# A minibinder against a helical face of OLC1v1005629C1

The surface covered by this binder lies in the N-terminal part of OLC1v1005629C1, a protein from Oldenlandia corymbosa var. corymbosa. It is built from short helices and their adjoining loops, with nonpolar side chains bordered by charged ones. All structures and binding outcomes here came from computer prediction, and none was measured experimentally.

Target sequence: MLRTQPRIFTRSTSGIRKVVDFFMNELGYSPDVLASKPAFLTYSFEKRVKPRTELLKFLNENNLNQRKAVLYSVLSMTEPEFLKFYILPYKDSFPDMCDTYLSKAEISKIEQ

Starting binder, 83 residues: QNRSAAEYERIVAELERRFRAAGDSLEAKSRVVDELLRNLASIQKAVKRNPGDPAIRAMYDKMKQVLRRFLYRYARLLAEQQQ

Structure prediction before any mutation:
Amino acid sequence: MLRTQPRIFTRSTSGIRKVVDFFMNELGYSPDVLASKPAFLTYSFEKRVKPRTELLKFLNENNLNQRKAVLYSVLSMTEPEFLKFYILPYKDSFPDMCDTYLSKAEISKIEQ
Amino acid sequence: QNRSAAEYERIVAELERRFRAAGDSLEAKSRVVDELLRNLASIQKAVKRNPGDPAIRAMYDKMKQVLRRFLYRYARLLAEQQQ
């Protein structure tokens, strides 16, 4: 038959699979919610969904989410807006959190 | 793109066929979902450009319902394959 090893390591574990799995299994969102907001499924898992979720979780766990931001609105922000509201204010106090985000989200900030 | 509501309906019918034909392949189903998402982005722009066009708006709403069905099937299959 096919000689391929199971493709669990390299198959197109595309952003869509990772995003759906993350929203449904980690965050408990229903297909109804995701289908009403299809933009959630178009975001990069590695560069936006996961790093912004982890950062927001850190802020919540440390009682630092002064803006009371909800995940949908945080994920919808442009990169410059996210940096302005959620990185720059914490850069000096929590440099490891900010560096972790920036290392994963190093996409072009100049998206036209 | 300047696709009509009828053209989107034909595209969606083919995506539904491909989604079913993909069987237990999460990879193949995910590619169909991804293509549906691209078409959703396209028709959403058409809705914005033509806010008074009820046929395009209705087709957009239908496509979101198709996405919902695909996501339920995809999620069930994903859970089954994690045993």

The starting design met the target with its second and third helices. Binder L37 lay against target I16, P38 and L41, while binder L71 touched target M24, P31, L34, A35 and L41. At the border, binder R68 and Y72 made polar contacts with target D32. Each candidate was made from the best design so far and compared with it.

## The rim around target D32 and S36

The first candidate changed K to E at position 64, and the predicted effect was strongly negative. The lysine, on the third helix, had rested against target S36. The glutamate found no stable partner, and the binder adopted a different pose. The starting arrangement may have depended on the lysine's reach or charge, and the edit was dropped.

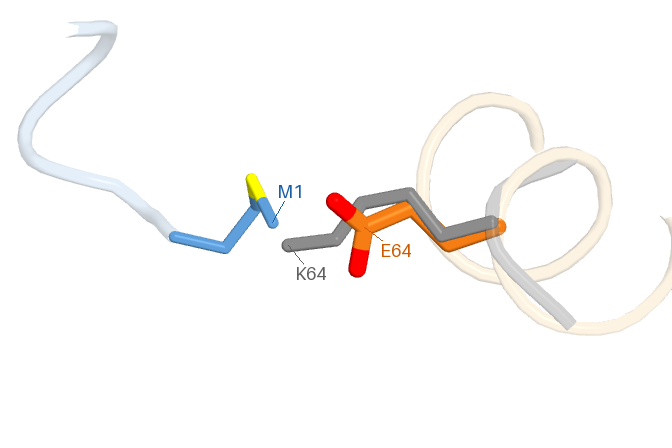
K to E at position 64 with target M1 and the old binder overlaid on the new pose; in the close-ups, the old side chain is gray, the new one orange and target residues blue. Only one of the repeated predictions is pictured each time, with dashes for its possible hydrogen bonds; the text goes by what most predictions agree on, which may be fewer bonds.

Changing R to Q at position 68 also had a large negative predicted effect. This third-helix arginine had touched target D32 and A35 and formed a salt bridge with D32. The uncharged glutamine lay against target P38 instead, and the pose shifted, taking binder L26 and S30 off target R17. The salt bridge probably helped hold the starting pose, so the arginine stayed.

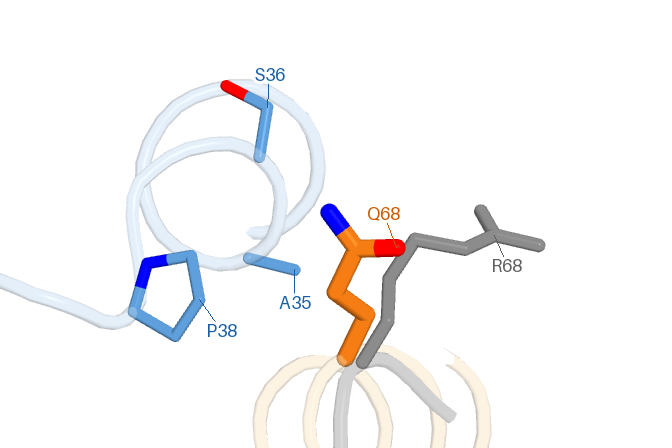
R to Q at position 68 with target A35, S36 and P38, the old binder overlaid on the new pose.

The next candidate combined L to K at position 26, L to I at position 71 and Y to R at position 72, with a sharply negative predicted effect. Binder L26 had touched target R17, L71 had occupied the nonpolar center, and Y72 had covered target P31 while hydrogen bonding to D32. The variant could not be placed reliably on the target. Charge repulsion near R17, a poorly fitting branched side chain and loss of the aromatic ring were all possible causes, but they could not be separated. The starting design remained the best.

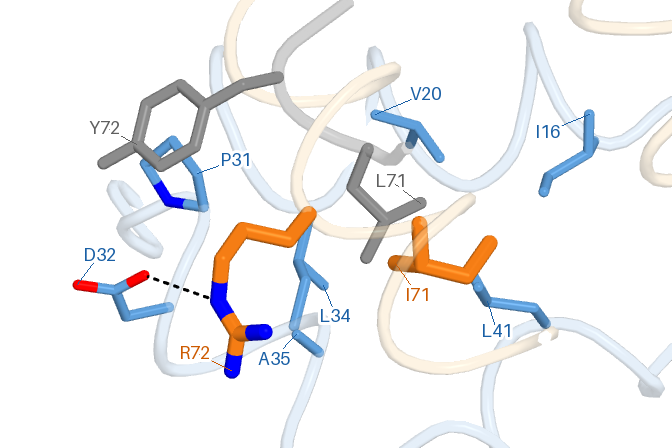
L to I at position 71 and Y to R at position 72, with target residues including P31, D32, L34 and L41.

## The target's N-terminal loop and the center of the interface

For D to L at position 34, the predicted effect was positive. The aspartate, on the second helix, had made no lasting contact, whereas the leucine settled against target R11, S12, T13 and I16. Leucine is easier to bury than a charged carboxylate, which probably suited the spot beside I16.

The pose shifted as well. Binder E27 gained a hydrogen bond to target T13, binder S30 moved from target R17 to T13, and binder R68 came to lie on target P38. Binder L26 largely left R17, and binder L67 lost target A35. This candidate became the best design so far, and the leucine was carried forward.

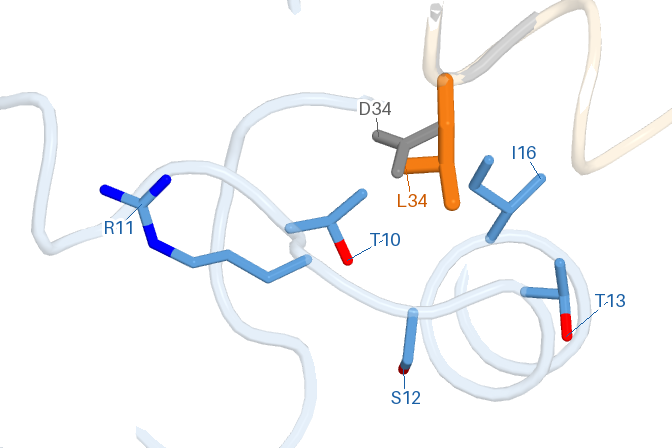
D to L at position 34 with target R11, S12, T13 and I16, the old binder overlaid on the new pose.

An edit of L to E at position 26 was predicted to be neutral. The second-helix leucine now only grazed target R17, and the glutamate formed a salt bridge with it. However, the pose shifted again, and binder E27 lost its hydrogen bond to target T13 while binder L40 and L67 gained nonpolar contacts. The gains and losses may have cancelled, and the edit was not kept.

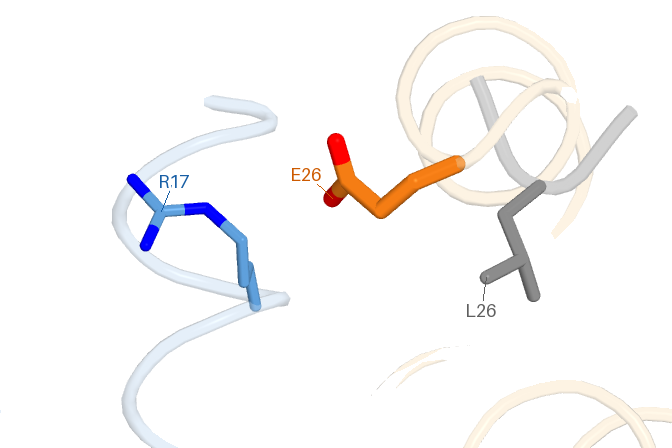
L to E at position 26 with target R17.

Shortening L to A at position 67 had a negative predicted effect. The third-helix leucine had covered target P38, but alanine made no consistent contact, and binder E27 also lost its packing against target T13. A proline ring offers a nonpolar surface that a single methyl group was probably too short to reach. The leucine was retained.

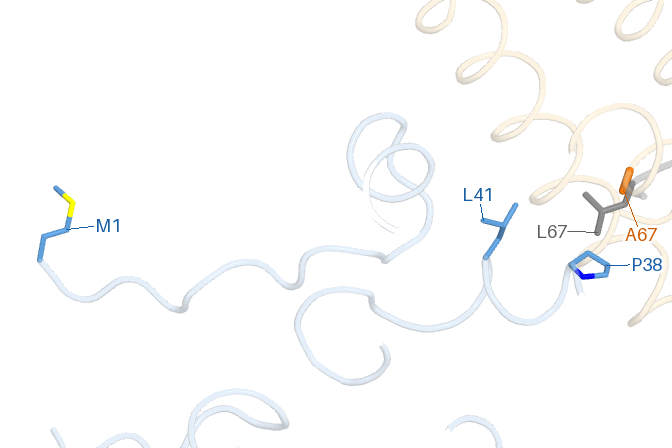
L to A at position 67 with target M1, P38 and L41.

The predicted effect of Q to Y at position 44 was negligible. The glutamine, on the second helix, had brushed target L2, and the tyrosine lay on target P6. Aromatic rings often pair well with proline, but this contact near the target's N terminus apparently added little, and it was not adopted.

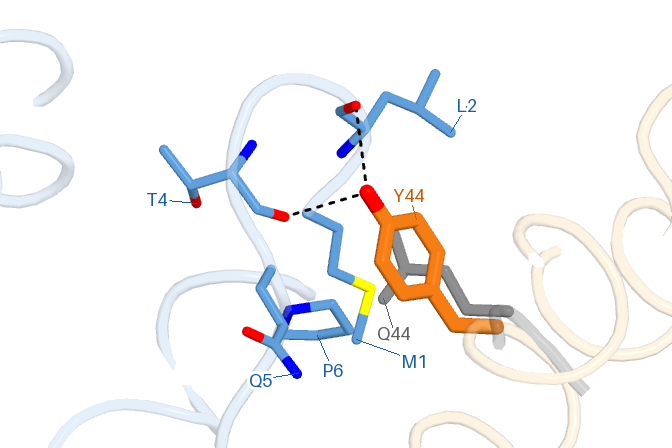
Q to Y at position 44 with target L2, P6 and neighboring residues.

Replacing L with V at position 77 was likewise neutral in the prediction. Neither side chain at this third-helix position held a contact with the target. Binder L26 regained its contact with target R17 without evident benefit, and the best design so far was unchanged.

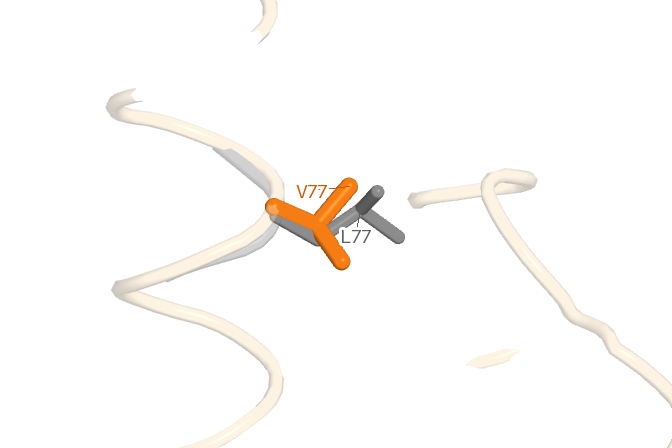
L to V at position 77, with no target residue close enough to be drawn.

Three edits came together next: L to F at position 26, E to A at position 27 and R to Y at position 68. Their predicted effect was strongly negative. Previously, binder L26 had skimmed target R17, E27 had hydrogen bonded to target T13, and R68 had rested on target P38. The variant had no trustworthy pose. Alanine could not supply that hydrogen bond, and the new rings may have fitted poorly, but no single edit could be blamed. All three were discarded.

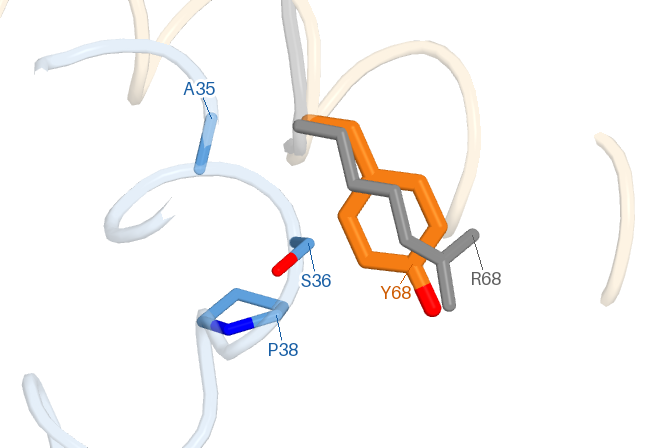
R to Y at position 68 with target A35, S36 and P38, the variant overlaid on the earlier design's pose.

## Along the target helix from T13 to M24

Y to F at position 74 had no appreciable predicted effect. The third-helix tyrosine had contacted target I16, R17 and V20, and phenylalanine kept R17 and V20. Elsewhere, binder E27 gained a salt bridge with R17 and binder A75 lost target P31, among other small rearrangements. The hydroxyl therefore seemed dispensable in this pose, although the tyrosine stayed.

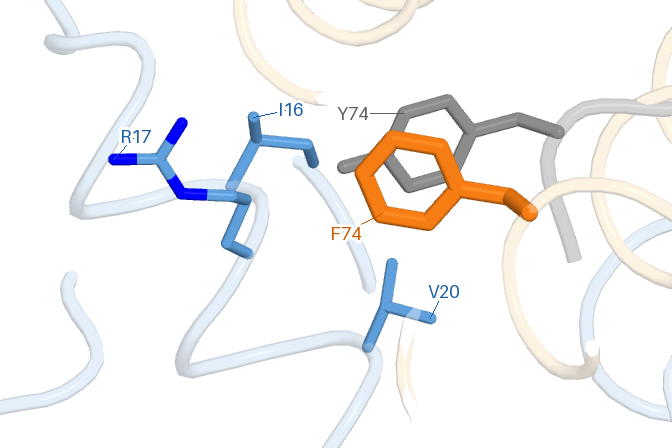
Y to F at position 74 with target I16, R17 and V20.

Another candidate changed R to E at position 31, K to D at position 64 and L to F at position 78, and the predicted effect was positive. On the second helix, E31 sat against target T13, which the arginine had only grazed. On the third, K64 had already lost its contact, and D64 lightly touched target P38. Binder F78 kept the leucine's contacts with target V20 and D21, but not R17. Binder R68 gained a hydrogen bond to the backbone of target S36, while binder Q82 lost one to D21.

Removing two positive charges may have suited a surface carrying R11, R17 and K37, and the phenyl ring may have covered V20 better, but neither idea was tested alone. An acidic residue at position 64, so costly in the starting design, was evidently tolerated here. All three edits were carried forward in the new best design so far.

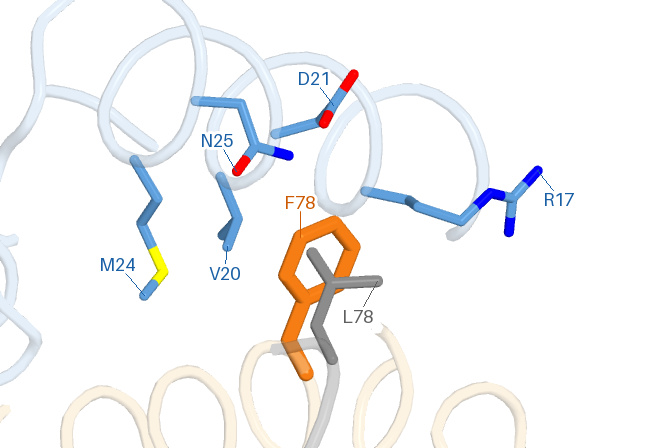
L to F at position 78 with target R17, V20, D21, M24 and N25.

With Y to F at position 8, the predicted effect was neutral. This position lay on the binder's first helix, and neither ring engaged the target, so the edit was left behind.

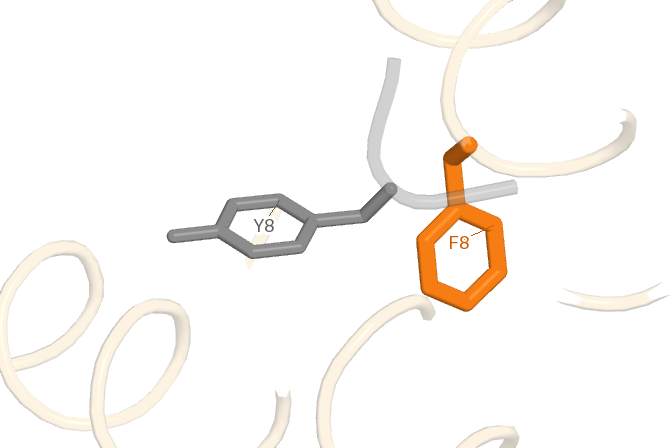
Y to F at position 8, with no target residue near enough to be drawn.

## Around target P31, P38 and the loop at R11

Combining R to Q at position 68, R to M at position 76 and A to R at position 79 gave an essentially neutral prediction. Among these third-helix residues, Q68 stayed on target P38 but lost the hydrogen bond to S36, and M76 touched target P31 as the arginine had. Binder R79 reached target M24 and P31, where alanine had only brushed M24. The glutamine may have been tolerated this time because R68 no longer paired with target D32, though the accompanying edits could have compensated. None was kept.

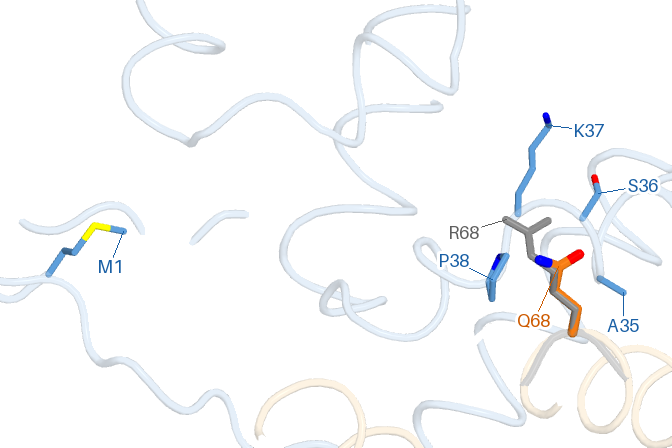
R to Q at position 68 with target A35, S36, K37 and P38.

The predicted effect was also neutral for R to W at position 38, Q to E at position 44 and K to R at position 48, all on the second helix. Tryptophan lay against target I8 and F9, whereas the arginine had just reached target R11. Position 44 had no stable contact before or after, and binder R48 made only a glancing one with target R3. The contacts did not explain why the added nonpolar packing brought no gain, and the set was not adopted.

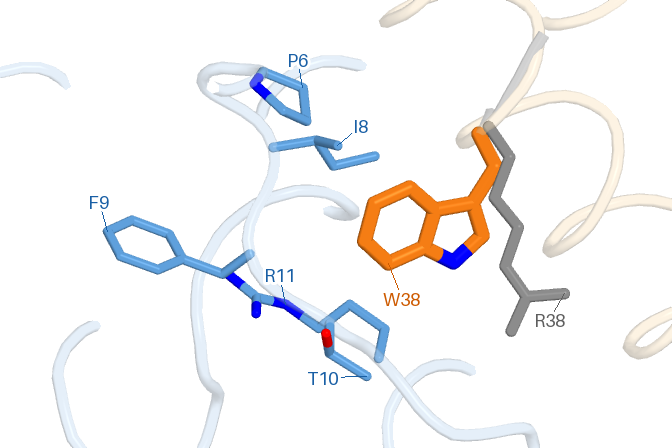
R to W at position 38 with target I8, F9, R11 and nearby residues.

Enlarging A to I at position 75 had a negative predicted effect. The third-helix alanine had fitted against target M24 and P31, while isoleucine reached target V20, P31, L34, A35 and L41. Despite these and some other new contacts, binder L67 lost target P38, binder R68 lost its hydrogen bond to target S36, and binder L71 lost target L34. The bulkier side chain probably displaced its neighbors from a well-filled site, so the alanine stayed.

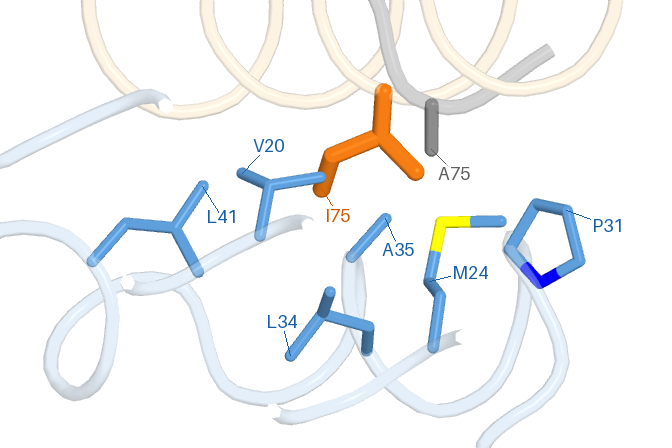
A to I at position 75 with target V20, M24, P31, L34, A35 and L41.

R to V at position 38 was neutral in its predicted effect and was not kept. Valine gave up the arginine's faint contact with target R11 and made no other. Together with the tryptophan candidate, this suggested that little depended on the position.

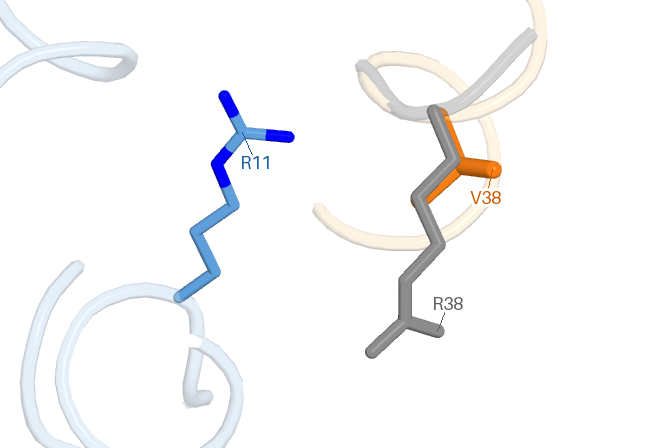
R to V at position 38 with target R11.

## The third helix and the contact with target T13

A strongly negative predicted effect followed D to L at position 64, Y to R at position 74 and F to Y at position 78. The binder took a different pose, with L64 moving from near target P38 to R17 and V20. Binder R74 merely brushed P38, where the tyrosine had covered I16 and V20, and Y78 lost the phenylalanine's hold on V20 and D21. Making the residues over V20 more polar while offering a leucine elsewhere may have encouraged the rearrangement. The edits were not separated, and all were dropped.

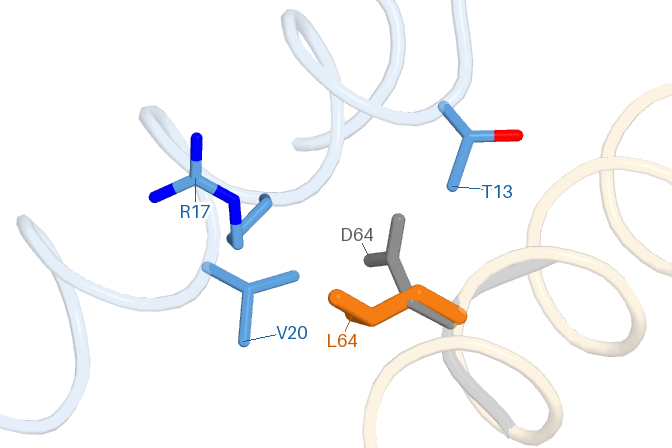
D to L at position 64 with target T13, R17 and V20, the old binder overlaid on the new pose.

S to A at position 30, D to E at position 64 and R to K at position 68 together had a neutral predicted effect. Binder A30 still touched target T13, and E64 lost the aspartate's slight contact with target P38. Binder K68 stayed on P38 without the hydrogen bond to S36, while binder F78 gained target R17. These conservative edits preserved the charges, which may explain the tolerance, and they were not carried forward.

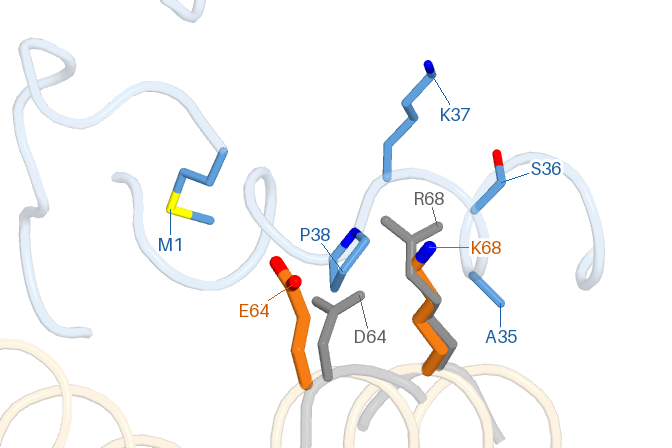
R to K at position 68 and D to E at position 64, with target A35, S36, K37 and P38.

On its own, S to A at position 30 also made no real difference to the prediction. Both small side chains sat against target T13 from the second helix, suggesting that the hydroxyl was unnecessary. The serine was retained.

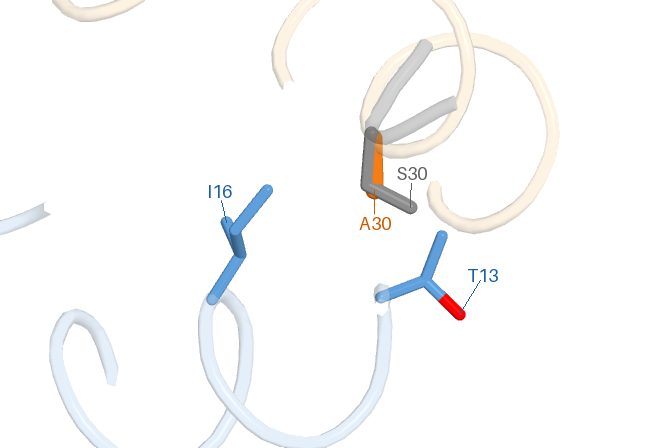
S to A at position 30 with target T13 and I16.

## The interface as a whole

The best design overall carried R to E at position 31, D to L at position 34, K to D at position 64 and L to F at position 78. Its predicted binding was far better than that of the starting design, and its interface was modelled with confidence.

Final binder: QNRSAAEYERIVAELERRFRAAGDSLEAKSEVVLELLRNLASIQKAVKRNPGDPAIRAMYDKMDQVLRRFLYRYARLFAEQQQ

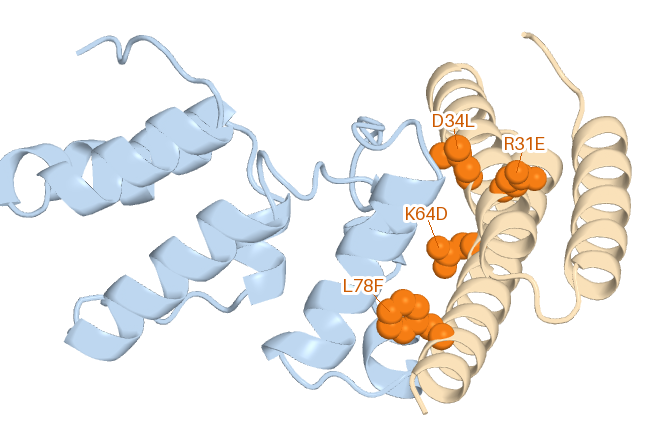
The final complex, with the target pale blue, the binder pale orange and side chains that differ from the start shown as orange spheres.

The predictions favored nonpolar coverage of the target from both contacting helices. The clearest single gain came from leucine at binder position 34, against target R11, S12 and I16. Position 67 favored leucine over alanine on target P38, while position 75 favored alanine over isoleucine beside target M24 and P31. Binder L37 and L71 on target L41, Y72 on target P31, and the rings at positions 74 and 78 on target V20 completed the core, although their individual contributions were not established.

At the border, the favored design had binder E27 hydrogen bonded to target T13 and paired with R17, with E31 and a small residue at position 30 also against T13. Position 68 accepted R, K or Q over target P38 in the later designs. Added contacts with the target's N-terminal stretch from positions 38 and 44 brought no predicted gain. The predictions argued against shrinking position 67 or crowding position 75 and, less certainly because the edits came in groups, against removing E27 or putting arginine in place of the rings at positions 72 and 74.